# Interface mutations in an antibody Fv against a Methanomicrobiales nucleotidyltransferase domain-containing protein

Target sequence: MTDSALSRIIDVVVRTLDPDTIILFGSRARGDAREDSDFDICVLKDGITKRRPLARKLYRALYGVGAPVELIVETPGVFVKNKDNPHLIYRDIARYGKVVYEKPHTG

Starting Fv: VH: EVQLVQSGAEVKKPGASVKVSCKASGYTFTSFYMHWVRQAPGQGLEWIGGINAGVGFTIYRRKFQGRVTMTADTSTSTVYMELSSLRSEDTAVYYCARYYVNSFDYWGQGTLVTVSS VL: DVQVTQSPSSLSASVGDRVTITCRSSQSVNPLFSDDRLSWYLHKPGKAPQLLIYEISNRASGVPDRFSGSGSGTDFTLTISSLQPEDFATYYCMQDGSLLLTFGQGTKVEIK

The target is a nucleotidyltransferase domain-containing protein from Methanomicrobiales. The Fv's heavy chain (HC) faces target residues R28 to A33 and a hydrophobic patch of L6, F39 and V100. Its light chain (LC) covers target L44, F79 and K83, and both chains meet the helix-to-strand junction from target A94 to V99. Residues are numbered sequentially along each chain, without an antibody numbering scheme. All structures and binding outcomes here are computed, not measured. Each design is built on and compared with the current lead, initially the starting Fv.

## 1. HC G54N

This mutation adds an amide side chain in CDR-H2, where HC G54 makes no consistent contact with the target. In the predictions, the variant looks like a worse binder than the current lead and is set aside. It yields no reliable bound structure, so contacts cannot explain the loss; the loop may need glycine's small size or flexibility.

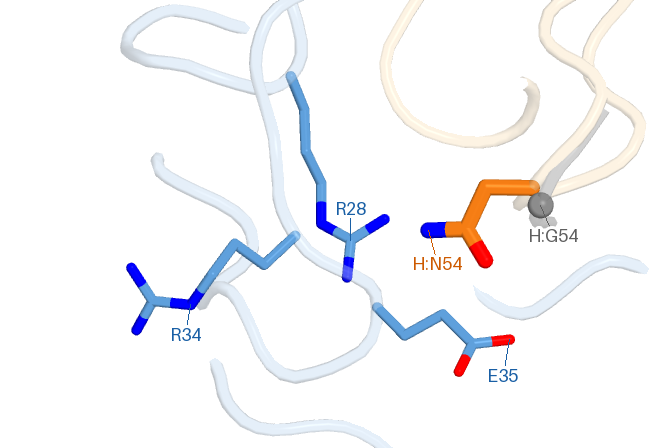
HC G54N, with the old residue in gray, the new side chain in orange and target R28, R34 and E35 in blue. These views use one predicted model apiece and draw its polar contacts as dashes; a bond that most other predictions lack is treated as absent in the text.

## 2. LC R37T

Threonine replaces LC R37 in CDR-L1, which hydrogen-bonds to the backbone of target A94 and G97. The variant is expected to bind less tightly than the current lead, so arginine stays. Its placement on the target is uncertain, but threonine is probably too short to reach those backbone carbonyls at the end of the helix.

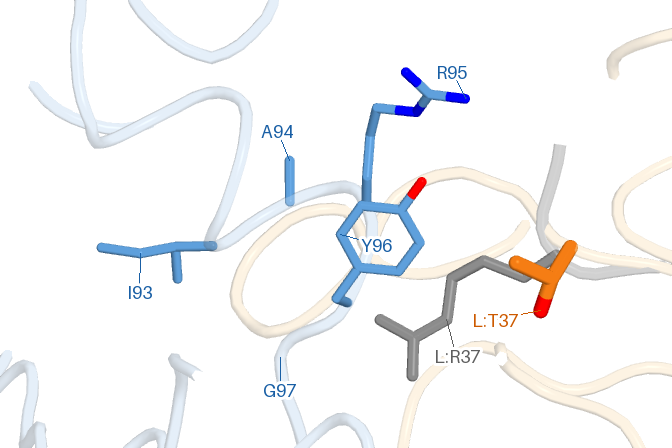
LC R37T, overlaid on the earlier design's pose, with target I93 to G97.

## 3. HC V101Y

Tyrosine replaces HC V101 in CDR-H3, which pairs backbone to backbone with target R30 and rests against target Y96. With this mutation, predicted affinity climbs, and the design becomes the current lead.

The tyrosine keeps both interactions, lies against target R30 and adds hydrogen bonds to target R30 and D32. Elsewhere, HC V55, HC G56 and LC R37 gain contacts with target L6, S4 and R95, respectively, while HC Y100 leaves target D32. The larger ring, its hydroxyl or these adjustments could each contribute.

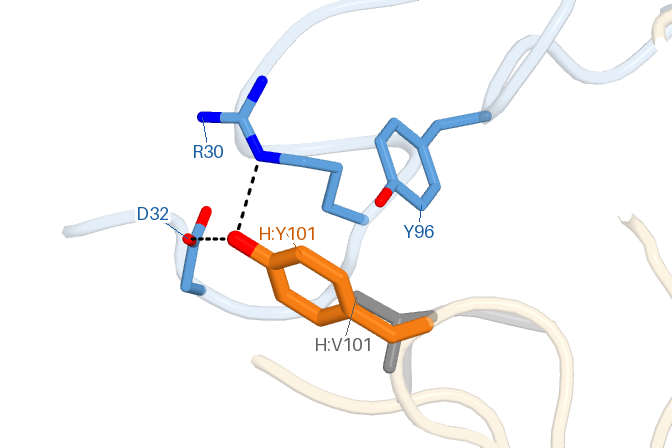
HC V101Y with target R30, D32 and Y96.

## 4. HC Y100F

This mutation removes the hydroxyl from HC Y100, a CDR-H3 residue lying against target G31. Engineered into the current lead, it preserves predicted binding and is not carried forward. Phenylalanine meets the same glycine, suggesting that the hydroxyl adds little.

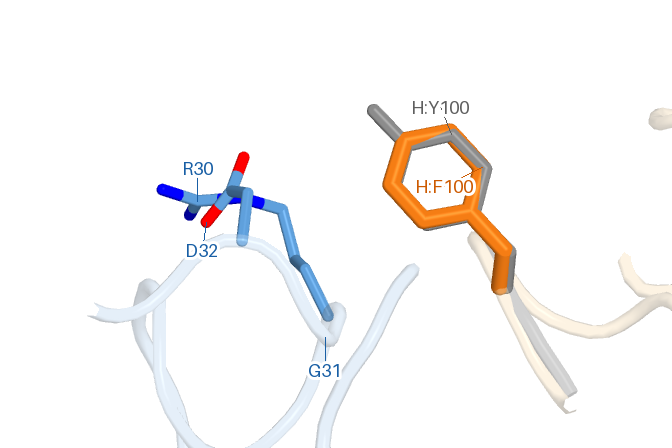
HC Y100F with target R30, G31 and D32.

## 5. HC V55L and HC F57M

Two CDR-H2 residues change together: HC V55, which touches target L6 and R28, and HC F57, which touches target L6 and V100. As modelled, the variant looks like a better binder than the current lead and takes its place.

HC L55 keeps valine's partners, reaches target L24 and takes over from HC G56 in making a backbone hydrogen bond to target S4. HC M57 retains phenylalanine's partners. Leucine's extra length and methionine's flexibility may fit this hydrophobic patch better, although neither mutation can be credited alone.

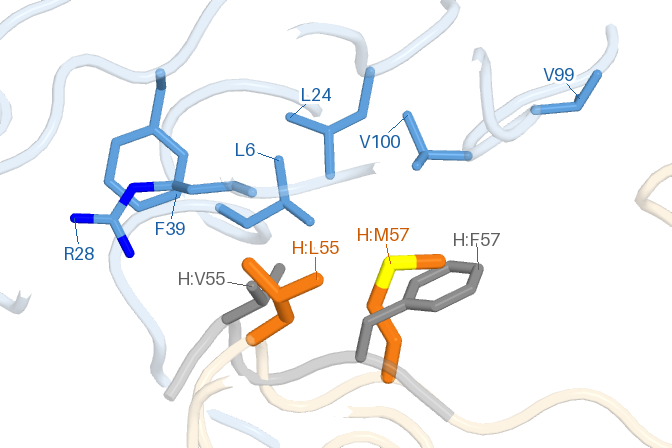
HC V55L and HC F57M with target L6, L24, R28, F39, V99 and V100.

## 6. HC G56S and LC L99N

Serine replaces HC G56 in CDR-H2, which only grazes target T2 and S4, and asparagine replaces LC L99 in CDR-L3, which sits against target V99. By prediction, the variant should bind about as well as the current lead, and neither mutation is kept.

HC S56 remains peripheral, while LC N99 hydrogen-bonds to target E102. Target K98 exchanges its contacts with HC Y99 for packing with HC Y33 and is no longer near the like charge of LC R37. These gains and losses may cancel.

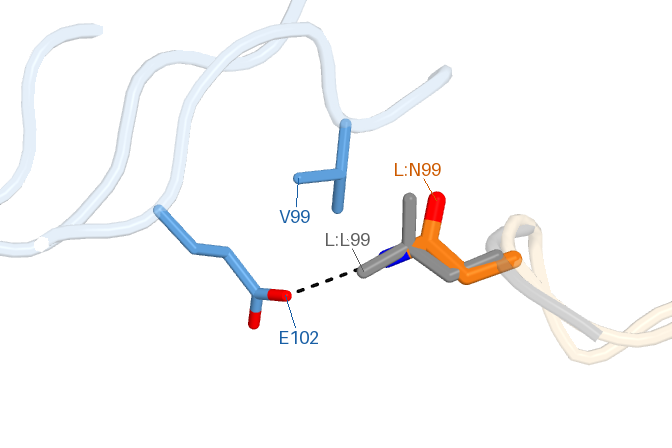
LC L99N with target V99 and E102.

## 7. HC N102G

Glycine replaces HC N102 in CDR-H3, which hydrogen-bonds to target K98 and the backbone of target R95. Predicted affinity falls sharply, and the current lead stands. No dependable complex emerges. Losing the amide probably removes a polar anchor, and glycine may also loosen the loop.

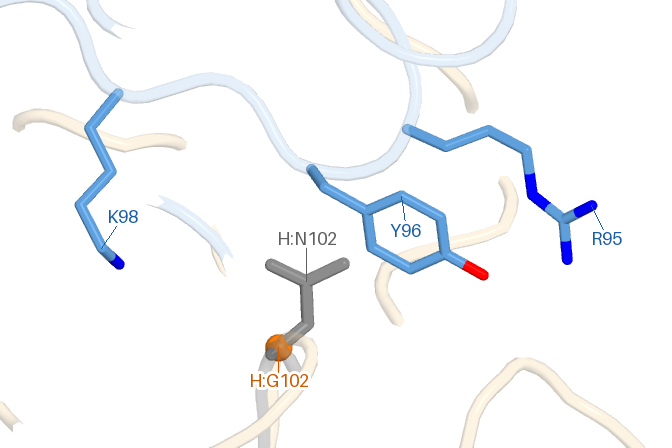
HC N102G with target R95, Y96 and K98.

## 8. HC Y99L

Leucine replaces HC Y99 in CDR-H3, which both leans on and hydrogen-bonds to target K98. Introduced into the current lead, the mutation tightens predicted binding and is carried forward.

Leucine itself scarcely reaches the lysine. Instead, HC Y33 packs against target K98, and the HC Y101 backbone hydrogen-bonds to it. The smaller side chain plausibly lets the lysine settle among other partners, so the benefit appears indirect.

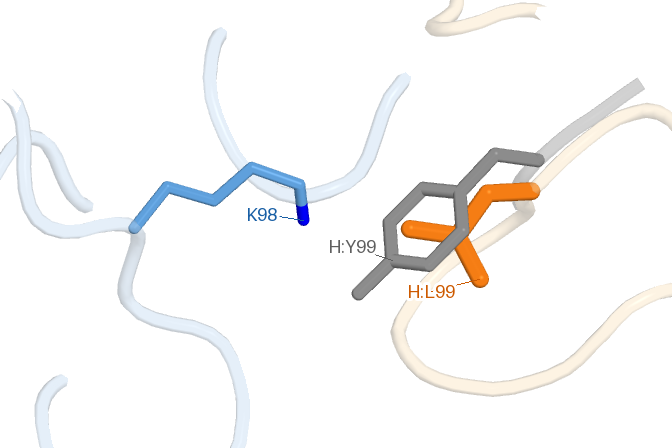
HC Y99L with target K98.

## 9. LC D36G and LC S98G

Glycines replace LC D36 in CDR-L1, which forms a salt bridge and packs with target R95, and LC S98 in CDR-L3, which hydrogen-bonds to the target V99 backbone. The modelled variant looks like neither a better nor a worse binder than the current lead and is not adopted.

LC G36 has no lasting contact, LC G98 bonds to target V99 through its own backbone, and LC R37 gains packing with target Y96. The salt bridge may be dispensable because LC E55 also pairs with target R95, though compensation between the mutations remains possible.

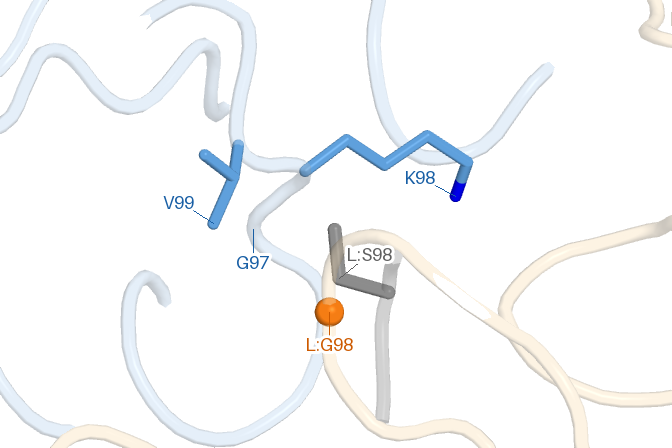
LC S98G with target G97, K98 and V99.

## 10. LC F33Y

This mutation adds a hydroxyl to LC F33 in CDR-L1, whose ring nestles among target I23, A94, G97 and V99 while its backbone hydrogen-bonds to target K83. The variant is predicted to bind less tightly than the current lead and is dropped. Tyrosine retains only the target K83 and V99 contacts, suggesting that this largely nonpolar pocket cannot comfortably bury a hydroxyl.

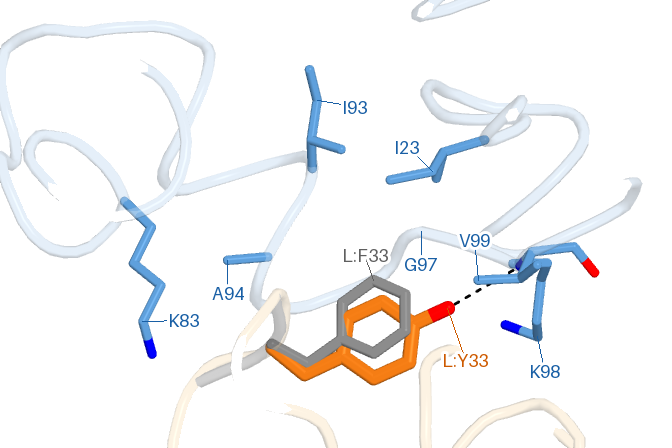
LC F33Y with target residues including I23, K83, A94, G97 and V99.

## 11. HC Y33S and LC S98D

Serine replaces HC Y33 in CDR-H1, which lies against target K98, and aspartate replaces LC S98, the hydrogen-bond partner of the target V99 backbone. Where both are made, computed affinity drops steeply, and the current lead is unchanged.

The variant cannot be placed with confidence. Removing the ring may leave the lysine unsupported, and aspartate cannot donate a side-chain hydrogen bond as serine can. Either or both could be responsible.

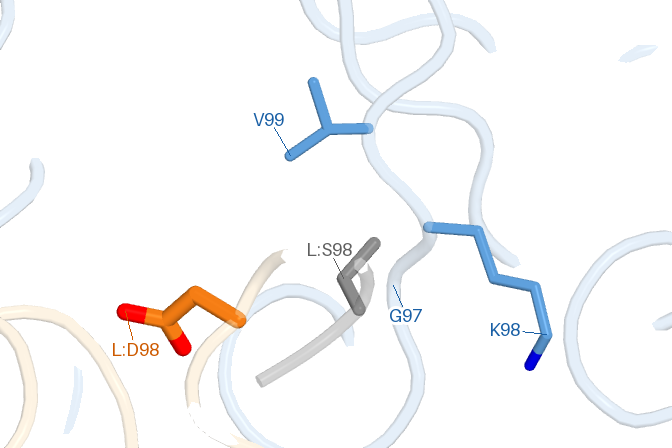
LC S98D, overlaid on the earlier design's pose, with target G97, K98 and V99.

## 12. LC S34P

Proline replaces LC S34 in CDR-L1, which touches target A94 and R95 and shares a main-chain hydrogen bond with the alanine. Built into the current lead, the mutation loosens predicted binding and is not kept.

Proline merely brushes target K83. In addition, LC F33 loses its contact with target G97, and LC R37 its bond to the target R95 backbone. Proline has no backbone NH to donate, which probably breaks the main-chain pairing and shifts its neighbors.

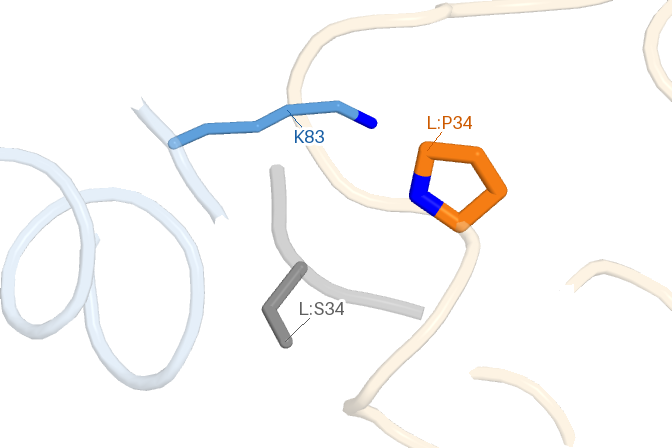
LC S34P with target K83, the old binder overlaid on the new pose.

## 13. LC R37Q

Glutamine replaces LC R37, which now packs against target R95 and hydrogen-bonds to the backbone of target A94, R95 and G97. The variant is expected to bind far less tightly than the current lead, so arginine is retained.

Glutamine holds only the target R95 contacts. LC S34 also loses packing with target A94, and LC L99 shifts from target V99 to K98. Like threonine, this neutral side chain apparently cannot span the carbonyls that arginine's long, charged one engages.

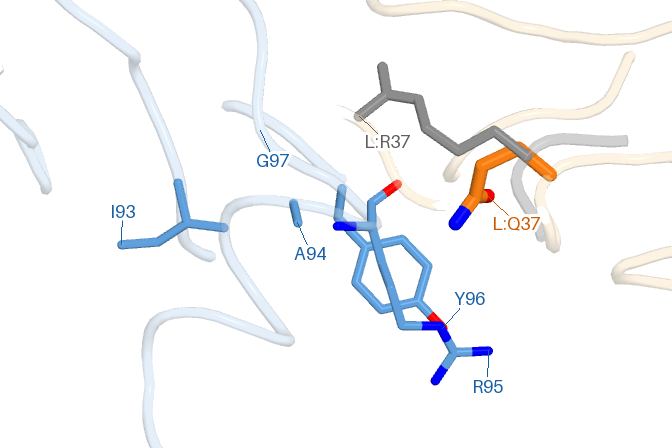
LC R37Q with target I93 to G97.

## 14. LC L32D

Aspartate replaces LC L32 in CDR-L1, which rests on target L44 and F79. Predicted affinity falls a long way, and the mutation is discarded. No trustworthy pose is available, but a carboxylate against these nonpolar residues would likely shed water without gaining a polar partner.

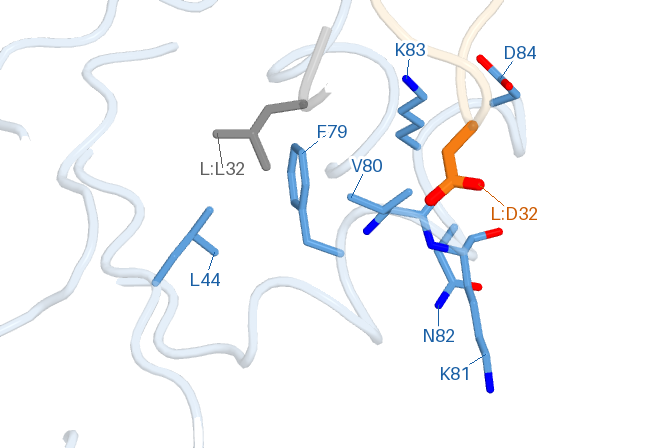
LC L32D, overlaid on the earlier design's pose, with target L44 and F79 to D84.

## 15. HC Y101F

This mutation removes the hydroxyl from HC Y101, whose side chain hydrogen-bonds to target R30 and D32 and lies against target R30 and Y96. Engineered into the current lead, it preserves predicted binding, and tyrosine stays.

Phenylalanine loses the side-chain hydrogen bonds but keeps the packing and the backbone bonds to target R30 and K98. The gain from HC V101Y therefore probably owes more to the ring than to the hydroxyl.

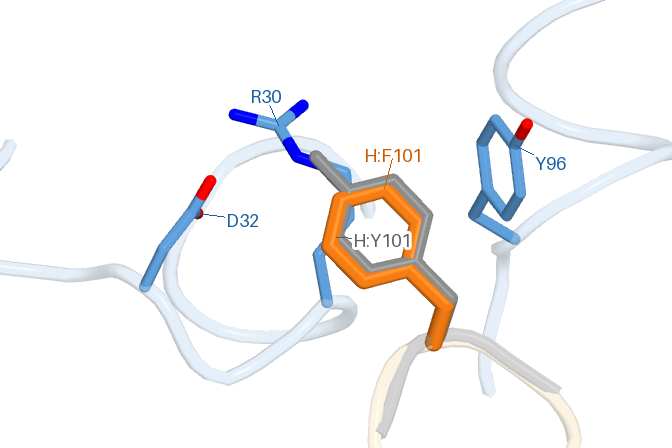
HC Y101F with target R30, D32 and Y96.

## The top-ranked design and what the predictions favor

The best design is design 8, which carries HC V55L, F57M, Y99L and V101Y with an unchanged LC. It is predicted to bind far better than the starting Fv, and its interface is modelled with confidence.

Final Fv: VH: EVQLVQSGAEVKKPGASVKVSCKASGYTFTSFYMHWVRQAPGQGLEWIGGINAGLGMTIYRRKFQGRVTMTADTSTSTVYMELSSLRSEDTAVYYCARLYYNSFDYWGQGTLVTVSS VL: DVQVTQSPSSLSASVGDRVTITCRSSQSVNPLFSDDRLSWYLHKPGKAPQLLIYEISNRASGVPDRFSGSGSGTDFTLTISSLQPEDFATYYCMQDGSLLLTFGQGTKVEIK

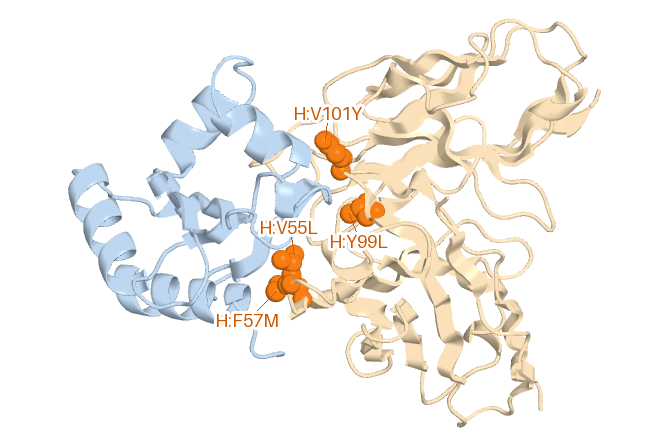
The whole final complex, with the target in pale blue, the Fv in pale orange and side chains that differ from the start as orange spheres.

In CDR-L1, the predictions favor a hydrophobic residue at LC 32 for target L44 and F79, phenylalanine at LC 33 for the nonpolar pocket, a free backbone NH at LC 34, and arginine at LC 37 for the target backbone between A94 and G97.

In the HC, they favor an aromatic ring at 101 against target R30 and Y96, asparagine at 102, and leucine over tyrosine at 99, beside target K98. Leucine at HC 55 and methionine at HC 57 are favored as a pair on the patch around target L6.

The hydroxyls at HC 100 and 101 appear optional, and HC 56 with LC 99, like LC 36 with LC 98, tolerates the paired changes tried. The predictions argue against charge at LC 32, a hydroxyl at LC 33, proline at LC 34, shorter neutral residues at LC 37, asparagine at HC 54, glycine at HC 102, and the combination of HC Y33S with LC S98D.